The binder in this study, a nanobody, covers a patch of a fungal thioredoxin-dependent peroxiredoxin made up of a threonine-rich stretch of helix and the loops around it. Every effect on binding described here, like every structure, comes from computational prediction, not from an experiment.

Target sequence: MEAVAGDDTSGVGNKTGDAVDLAGFGGEVETHDGKKVTLKQLVEESEAGVVLFTYPKASTPGCTTQACLFRDGYTSLTTTGLSIYGLSSDSPKANTTFATKQKLSYTLLCDPSSTLIKAIGMQKTPKGTKRGVFVIGKDGKVLAAEAGGPQATVDIVKGVVDGMAGGKGAAGVDAAEGKKEAEVAGEVADTAATLDKTDE

Starting nanobody: QVQLQESGGGLVQPGGSLRLSCAASGDISSIRVMGWYRQSPGKQRELVATILRSGFAHHVYSVKGRFTISRENAKNAWYLQMNSLKPEDTGVYYCHAFLSGRRESWGQGTQVTVSS

The two are predicted to dock like this:
């Protein structure tokens, strides 16, 4: 019965443009090193927002390709202050093995109950996790939410970073850092855009 | 143009500490992200830590809790404090600047050797 329980994850917050109330959204997940976290906490800790890339199963070829693309592009994808996390239903042990073997530069989130995976629209029916990417800003607005192949998920984040660099700036950047260092480095290496005018 | 010069490498026993320094000169205002990378023989150069102009820092998981990237604005210097060093941390450590205009600058590298 879909009207049961008041589950705030029933289809809201899984599409580009949605405004998400992060309280309770996606439930609690675990970092691959065993720390319990929520998406709300991760957004609060970020400078400009959070990227969650999703994958069906750690240490498989497609998931390895995707994770390595995010690893290799880490600096350019985070110039505007986005924080990148991997997300799957794998155990902390399996994701730790994956991160260690592939020398990943970011944390993997473990969601065996798929509460966050479902909330962001990446759960397969009847079972499993889609490969995709979900990007959310400091203000709770969904900047991207799409399924796709390994390269496509990276390209989507590049597009979000381009939009942030294109003169809008990162929403909530000043609030995120709470300091005067609001130098949004909206540099996008893959677009050849120059940032001569961004800040000194 | 930005020039980067690392220092502070050396030989240290497992469990020991080192502090790497990176001095930057030239067009400092063009630096968007500073980072430390390392390369073991026969392996790819890998990211260790980054710090944005805002001071927001990121450390890769393998060094989290042991290494700390920091900056000293008055000296145009960045540091990597390395504690609880392991033999697996052995390698050449490079200071890296990601600059405006999609340019990058690398230091020459400083050797860190962790062995008994």
């Amino acid at each position: 019965m879909e009207a049961v329980a008041g589950d705030d994850t029933s289809g809201v917050g899984n599409k580009t443009g949605d405004a998400v109330d992060l309280a309770g959204f996606g439930g609690e997940v675990e970092t691959h090193d065993g720390k319990k976290v929520t998406l709300k906490q991760l957004v609060e800790e970020s400078e400009a927002g959070v990227v969650l890339f999703t994958y069906p199963k750690a240490s498989t070829p497609g998931c390895t390709t995707q994770a390595c693309l995010f690893r290799d592009g880490y600096t350019s994808l985070t110039t505007t202050g986005l924080s990148i996390y991997g997300l799957s239903s794998d155990s902390p042990k399996a994701n730790t093995t994956f991160a260690t073997k592939q020398k990943l530069s970011y944390t993997l989130l473990c969601d065996p109950s798929s509460t966050l995976i479902k909330a962001i629209g990446m759960q397969k029916t009847p079972k499993g996790t889609k490969r995709g990417v979900f990007v959310i800003g400091k203000d709770g607005k969904v900047l991207a939410a799409e399924a796709g192949g390994p390269q496509a998920t990276v390209d989507i984040v590049k597009g979000v970073v381009d939009g942030m660099a294109g003169g809008k700036g990162a929403a909530g950047v000043d609030a995120a850092e709470g300091k005067k260092e609001a130098e949004v480095a909206g540099e996008v290496a893959d677009t050849a855009a120059t940032l001569d005018k961004t800040d000194e | 143009q930005v020039q980067l010069q690392e220092s502070g490498g050396g030989l240290v026993q497992p469990g020991g500490s080192l502090r790497l320094s990176c001095a930057a000169s030239g067009d400092i205002s063009s630096i968007r992200v500073m980072g430390w990378y390392r390369q073991s023989p026969g392996k790819q150069r890998e990211l260790v830590a980054t710090i944005l102009r805002s001071g927001f820092a990121h450390h890769v998981y393998s060094v989290k809790g042991r290494f700390t990237i920091s900056r000293e604005n008055a000296k145009n210097a960045w540091y990597l404090q390395m504690n609880s060093l392991k033999p697996e941390d052995t390698g050449v450590y490079y200071c890296h600047a990601f600059l405006s205009g999609r340019r990058e600058s690398w230091g020459q590298g400083t050797q860190v050797t962790v062995s008994s």

Residues are numbered sequentially along each chain, not by an antibody scheme. At the start, binder V33 (CDR1) and F98 (CDR3) rest against target T75 and T79, while framework Y37 hydrogen-bonds to T75. In CDR2, H58 engages target Y74 and S105, F56 lies against target S46 and E47, and S54 hydrogen-bonds to that same glutamate. All edits are to the binder, and each variant is built from, and compared with, the best design so far.

## Variant 1: R32L, L52G and R53Y

The edits are R32L in CDR1 with L52G and R53Y in CDR2, and the predicted hold on the target is much looser. Beforehand, binder R32 grazes target T198 and E200, L52 brushes target E47, T78 and G81, and R53 has no stable partner. Afterward, the binder cannot be placed reliably. Two positive charges are gone and glycine adds flexibility to CDR2, but these effects cannot be separated here.

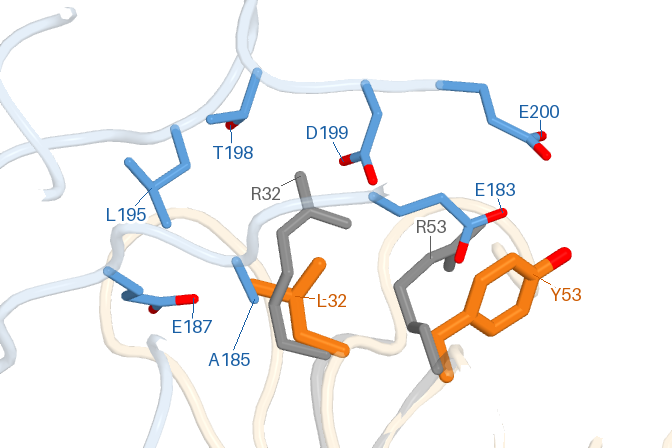
R32L and R53Y on the earlier pose near target E187, T198 and E200, with old side chains in gray, new ones in orange and target residues in blue. Dashes in these pictures mark polar contacts in a single prediction; only those that persist from model to model count as bonds in the text.

## Variant 2: L52F

Owing to L52F in CDR2, the modelled complex weakens greatly. Leucine makes only light contact with target E47, T78 and G81, and phenylalanine leaves no dependable pose. A light contact need not mean spare room: the rigid ring may be too large for this spot.

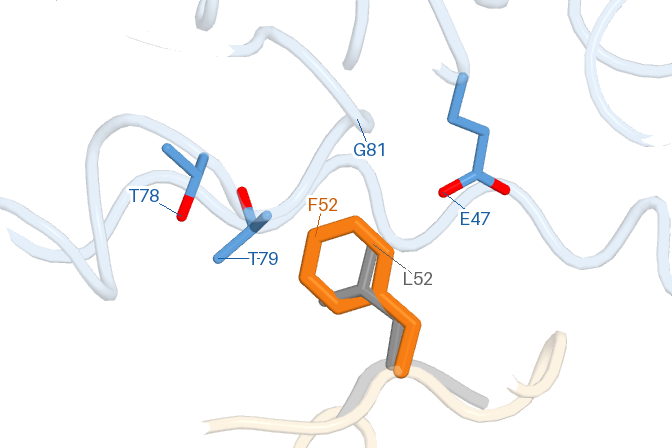
L52F on the earlier pose, beside target E47, T78, T79 and G81.

## Variant 3: R32Y, V33I and L99F

Incorporating R32Y and V33I in CDR1 and L99F in CDR3 is predicted to reduce affinity sharply. Of the original binder residues, only V33 sits firmly on the target, against T75 and T79; R32 makes glancing contact and L99 nothing lasting. The variant has no trustworthy pose. Crowding at the threonines is plausible, though any of the edits could be responsible.

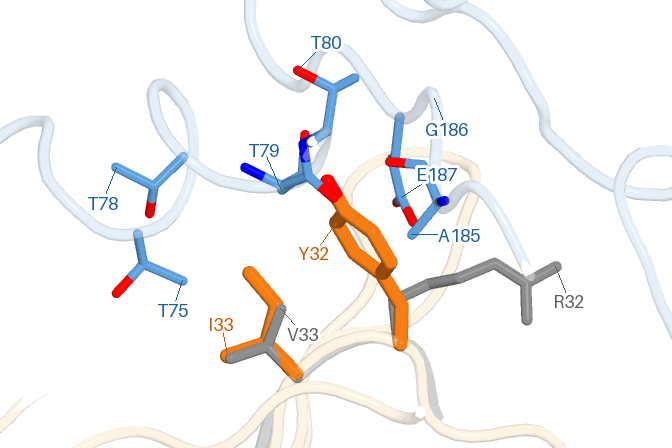
R32Y and V33I on the earlier pose, near target T75, T79 and E187.

## Variant 4: F56Y

With F56Y in CDR2, the computed grip is far looser. Phenylalanine lies against target S46 and E47, whereas tyrosine yields no convincing arrangement. The only addition is a hydroxyl, which may lack the space or the hydrogen-bond partner it needs.

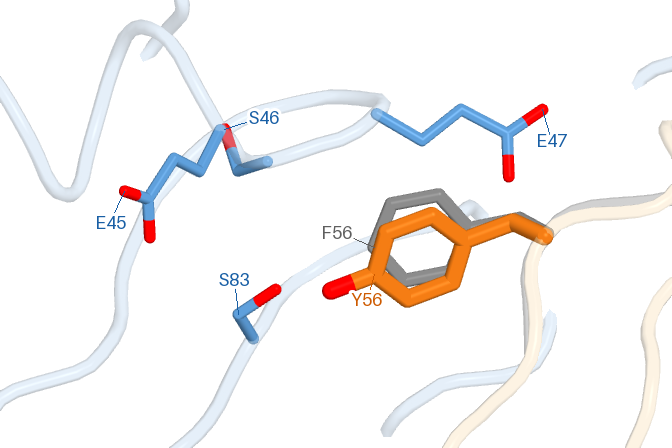
F56Y on the earlier pose, beside target E45, S46, E47 and S83.

## Variant 5: F56L

F56L weakens the predicted complex severely. Leucine keeps this CDR2 position hydrophobic but gives up the flat ring that covers target S46 and E47, and no reliable pose emerges. Together with the tyrosine result, this suggests that the site suits phenylalanine's particular size and shape.

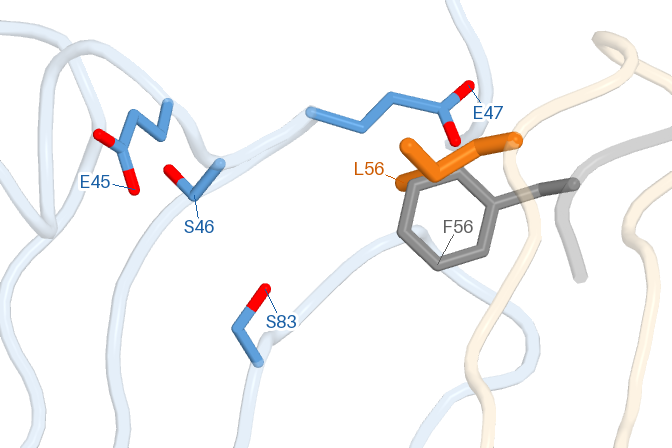
F56L with target E45, S46, E47 and S83.

## Variant 6: H58Y

Incorporating H58Y in CDR2 is expected to cut affinity steeply. Histidine rests against target Y74 and hydrogen-bonds both to it and to the backbone of target S105. With tyrosine, the binder's placement becomes uncertain. Histidine's compact ring has two nitrogens available for hydrogen bonding, a geometry that a longer ring with one distant hydroxyl probably cannot reproduce.

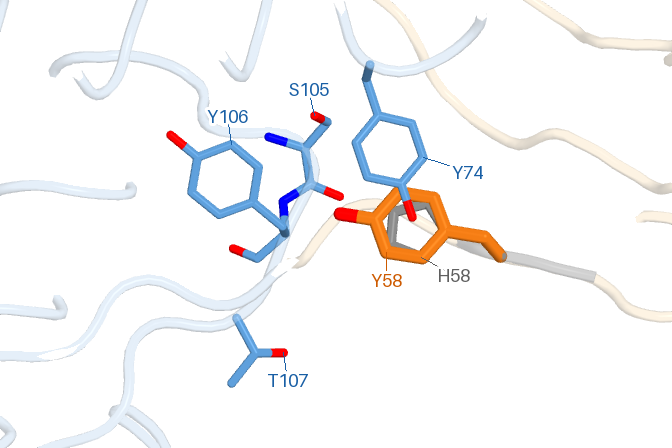
H58Y on the earlier pose, near target Y74, S105 and Y106.

## Variant 7: V33L

The edit is V33L in CDR1, and the modelled hold is much looser. Valine fits against target T75 and T79, while leucine gives no credible pose. Leucine reaches farther from the backbone, so it may push the binder away from these threonines.

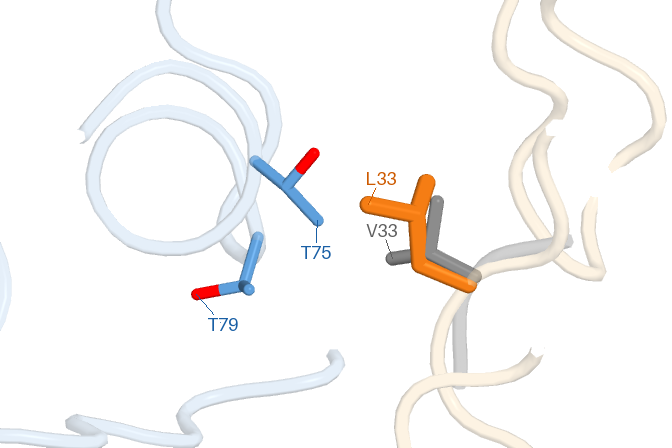
V33L on the earlier pose, facing target T75 and T79.

## Variant 8: R102Y

Owing to R102Y in CDR3, the predicted complex strengthens greatly. Arginine has no persistent target contact, but tyrosine hydrogen-bonds to D162 on a target helix. The pose shifts, and binder F56 also meets target E45. Although arginine looks like the natural partner for an aspartate, the stiffer tyrosine may present its donor group more consistently. R102Y is carried forward.

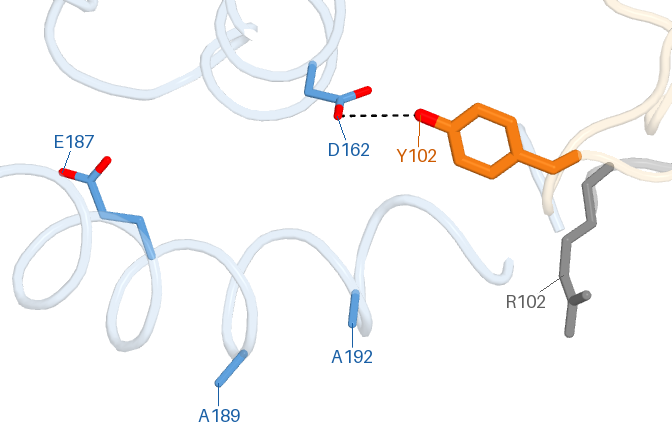
R102Y with target D162, E187, A189 and A192.

## Variant 9: H58I, S100G and Y102F

Incorporating H58I in CDR2 with S100G and Y102F in CDR3 is predicted to lower affinity drastically. Isoleucine cannot make histidine's hydrogen bonds to target Y74 and S105, and phenylalanine lacks the hydroxyl that reaches target D162. Binder S100 has no regular contact to lose. No dependable pose remains, plausibly because polar anchors are removed, although their separate contributions are unknown.

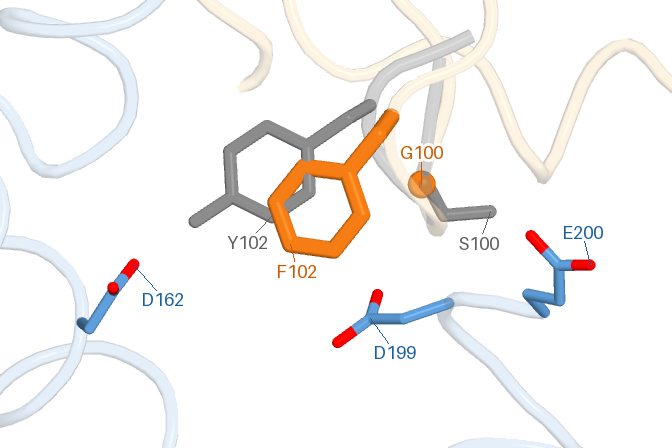
Y102F and S100G on the earlier pose, with target D162, D199 and E200.

## Variant 10: T50N

With T50N in CDR2, the computed hold is looser. Threonine only skims target Y74 and T75; asparagine forms a hydrogen bond to T75, and the pose shifts. The new contact does not explain the loss. Perhaps burying the amide or moving the binder costs more than the bond returns.

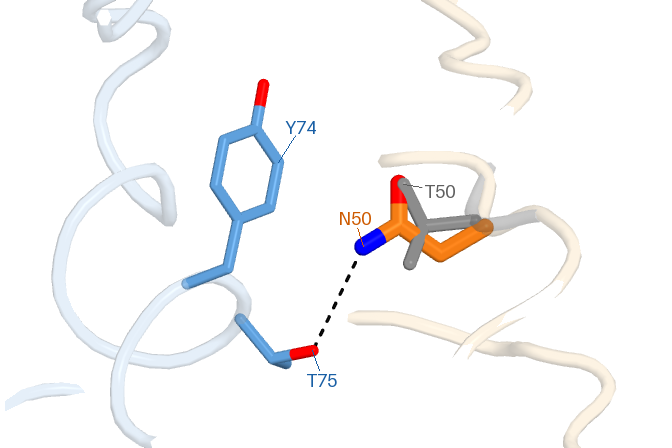
T50N near target Y74 and T75, with the old binder overlaid on the new pose.

## Variant 11: R53S, H58K and R103S

Owing to R53S and H58K in CDR2 and R103S in CDR3, the modelled complex becomes far weaker. Neither binder arginine has a steady partner, whereas H58 ties together target Y74 and S105. The variant cannot be positioned with confidence. A flexible, charged lysine is probably a poor substitute for the histidine ring, but the arginine edits may matter too.

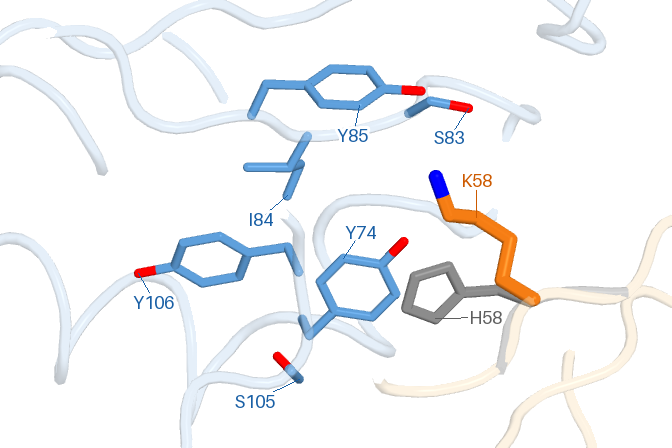
H58K on the earlier pose, near target Y74, S83, S105 and Y106.

## Variant 12: R32L

Incorporating R32L in CDR1 is expected to boost affinity. In the best design so far, this arginine has no consistent contact; leucine settles against target T79, whose methyl group offers a small nonpolar surface. The pose shifts and binder Y61 loses contact with target H32, apparently an affordable trade. R32L is carried forward. It also appears in variant 1, a reminder that a group's outcome says little about each member.

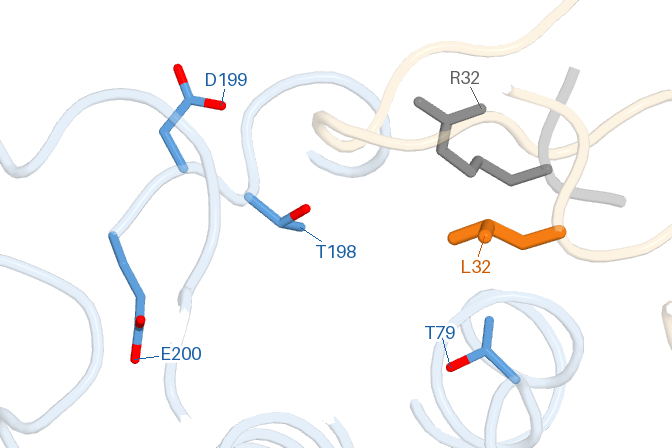
R32L with target T79, T198, D199 and E200.

## Variant 13: S54G

The edit is S54G in CDR2, and the predicted hold is far looser. Serine hydrogen-bonds to target E47, while glycine makes no lasting contact and the pose shifts. Losing the hydroxyl and making the loop more flexible could both contribute.

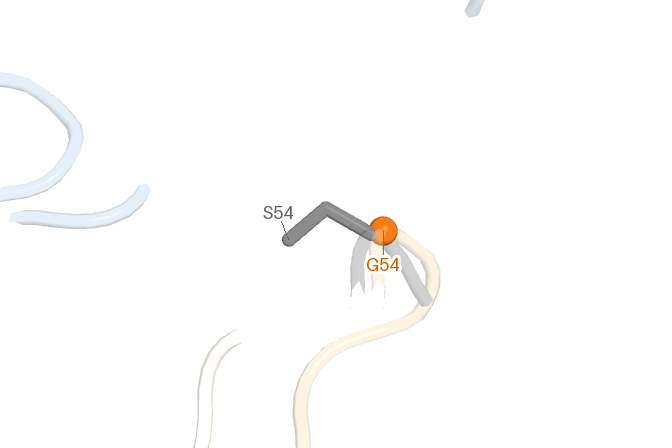
S54G with the old binder overlaid on the new pose, where no target residue is near enough to be drawn.

## Variant 14: V33A, L52I and A57P

Owing to V33A in CDR1 with L52I and A57P in CDR2, the computed complex strengthens. Alanine only brushes target T75 and T79, where valine sits firmly. Isoleucine keeps the contact with T79 that leucine has by this stage, and position 57 has no steady contact before or after. The pose shifts, bringing binder T50 against target T75. A smaller residue at 33 may let the binder settle differently, and proline may stiffen CDR2, but this variant cannot apportion the credit. All three edits are carried forward.

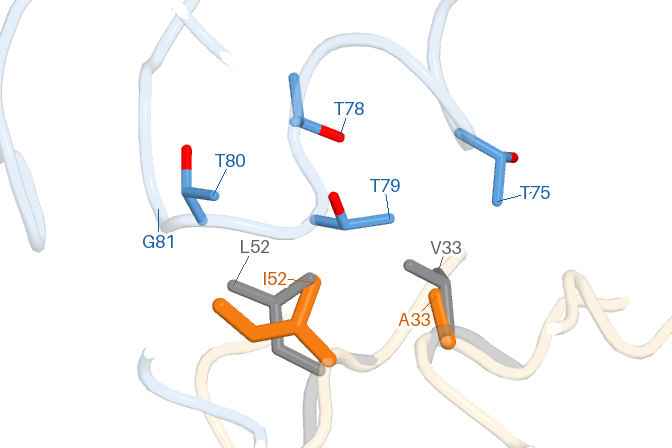
L52I and V33A near target T75, T78 and T79, with the old binder overlaid on the new pose.

## Variant 15: R53Y

Incorporating R53Y in CDR2 is predicted to reduce affinity greatly. The pose shifts, yet neither arginine nor tyrosine holds a stable target contact, so the contacts leave the loss unexplained. An effect on loop shape or long-range electrostatics is possible. This edit may also have contributed to the outcome of variant 1.

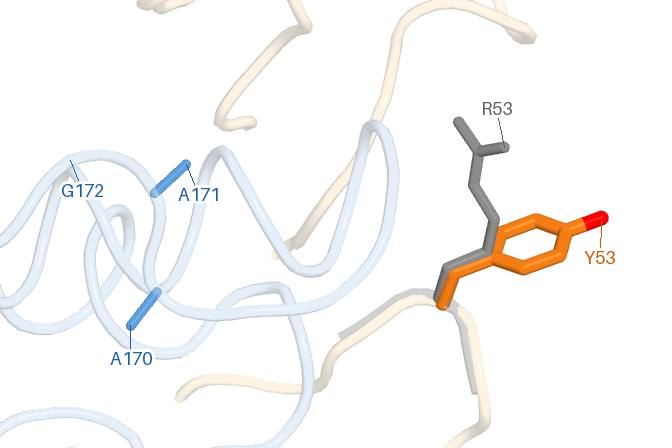
R53Y near target A170, A171 and G172.

## Variant 16: I52L

With I52L, which restores the original CDR2 residue, the modelled hold is looser. Isoleucine rests against target T79, while leucine, in a shifted pose, only grazes E47, T78, T79 and G81. This reversal isolates one edit from variant 14 and supports isoleucine in this setting, perhaps because branching near the backbone places its bulk closer to T79.

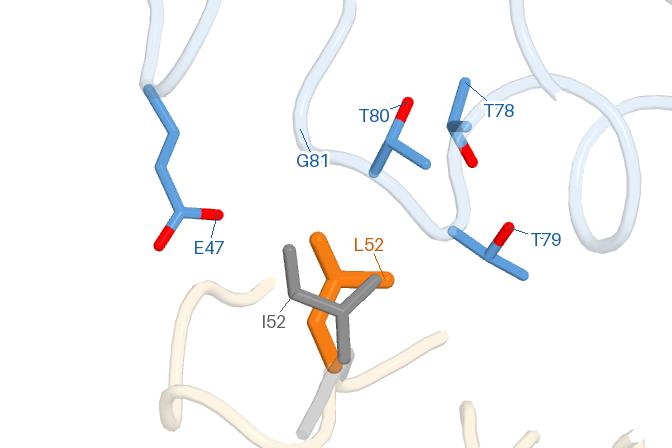
I52L beside target E47, T78, T79, T80 and G81.

## What this target wants from a binder

The best design overall is variant 14, carrying R32L, V33A, L52I, A57P and R102Y. It has a confidently modelled interface and is predicted to bind far better than the start.

Final nanobody: QVQLQESGGGLVQPGGSLRLSCAASGDISSILAMGWYRQSPGKQRELVATIIRSGFPHHVYSVKGRFTISRENAKNAWYLQMNSLKPEDTGVYYCHAFLSGYRESWGQGTQVTVSS

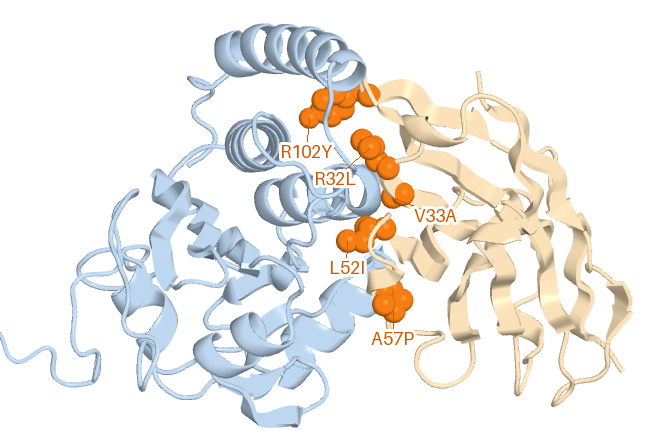
The final complex, with the target in pale blue, the binder in pale orange and side chains that differ from the start as orange spheres.

The predictions favor close, mostly nonpolar packing around the target's threonines. Binder L32, I52 and F98 meet T79, while T50 and F98 meet T75, which also hydrogen-bonds to binder Y37. Position 33 appears to need a small side chain, although alanine there, like proline at 57, is never tested alone.

Around this core, the predictions favor binder H58 for target Y74 and the S105 backbone, F56 for target S46 and E47, and Y102 for target D162. They also favor keeping binder R53 and S54, even though neither has a steady contact in the final model.

They disfavor leucine at 33, phenylalanine at 52, asparagine at 50, tyrosine at 53 or 58, glycine at 54, and either tyrosine or leucine at 56. On this surface, predicted gains come from reaching the target with previously unengaged positions and from refining the fit, whereas enlarging a side chain that is already well seated tends to undo it.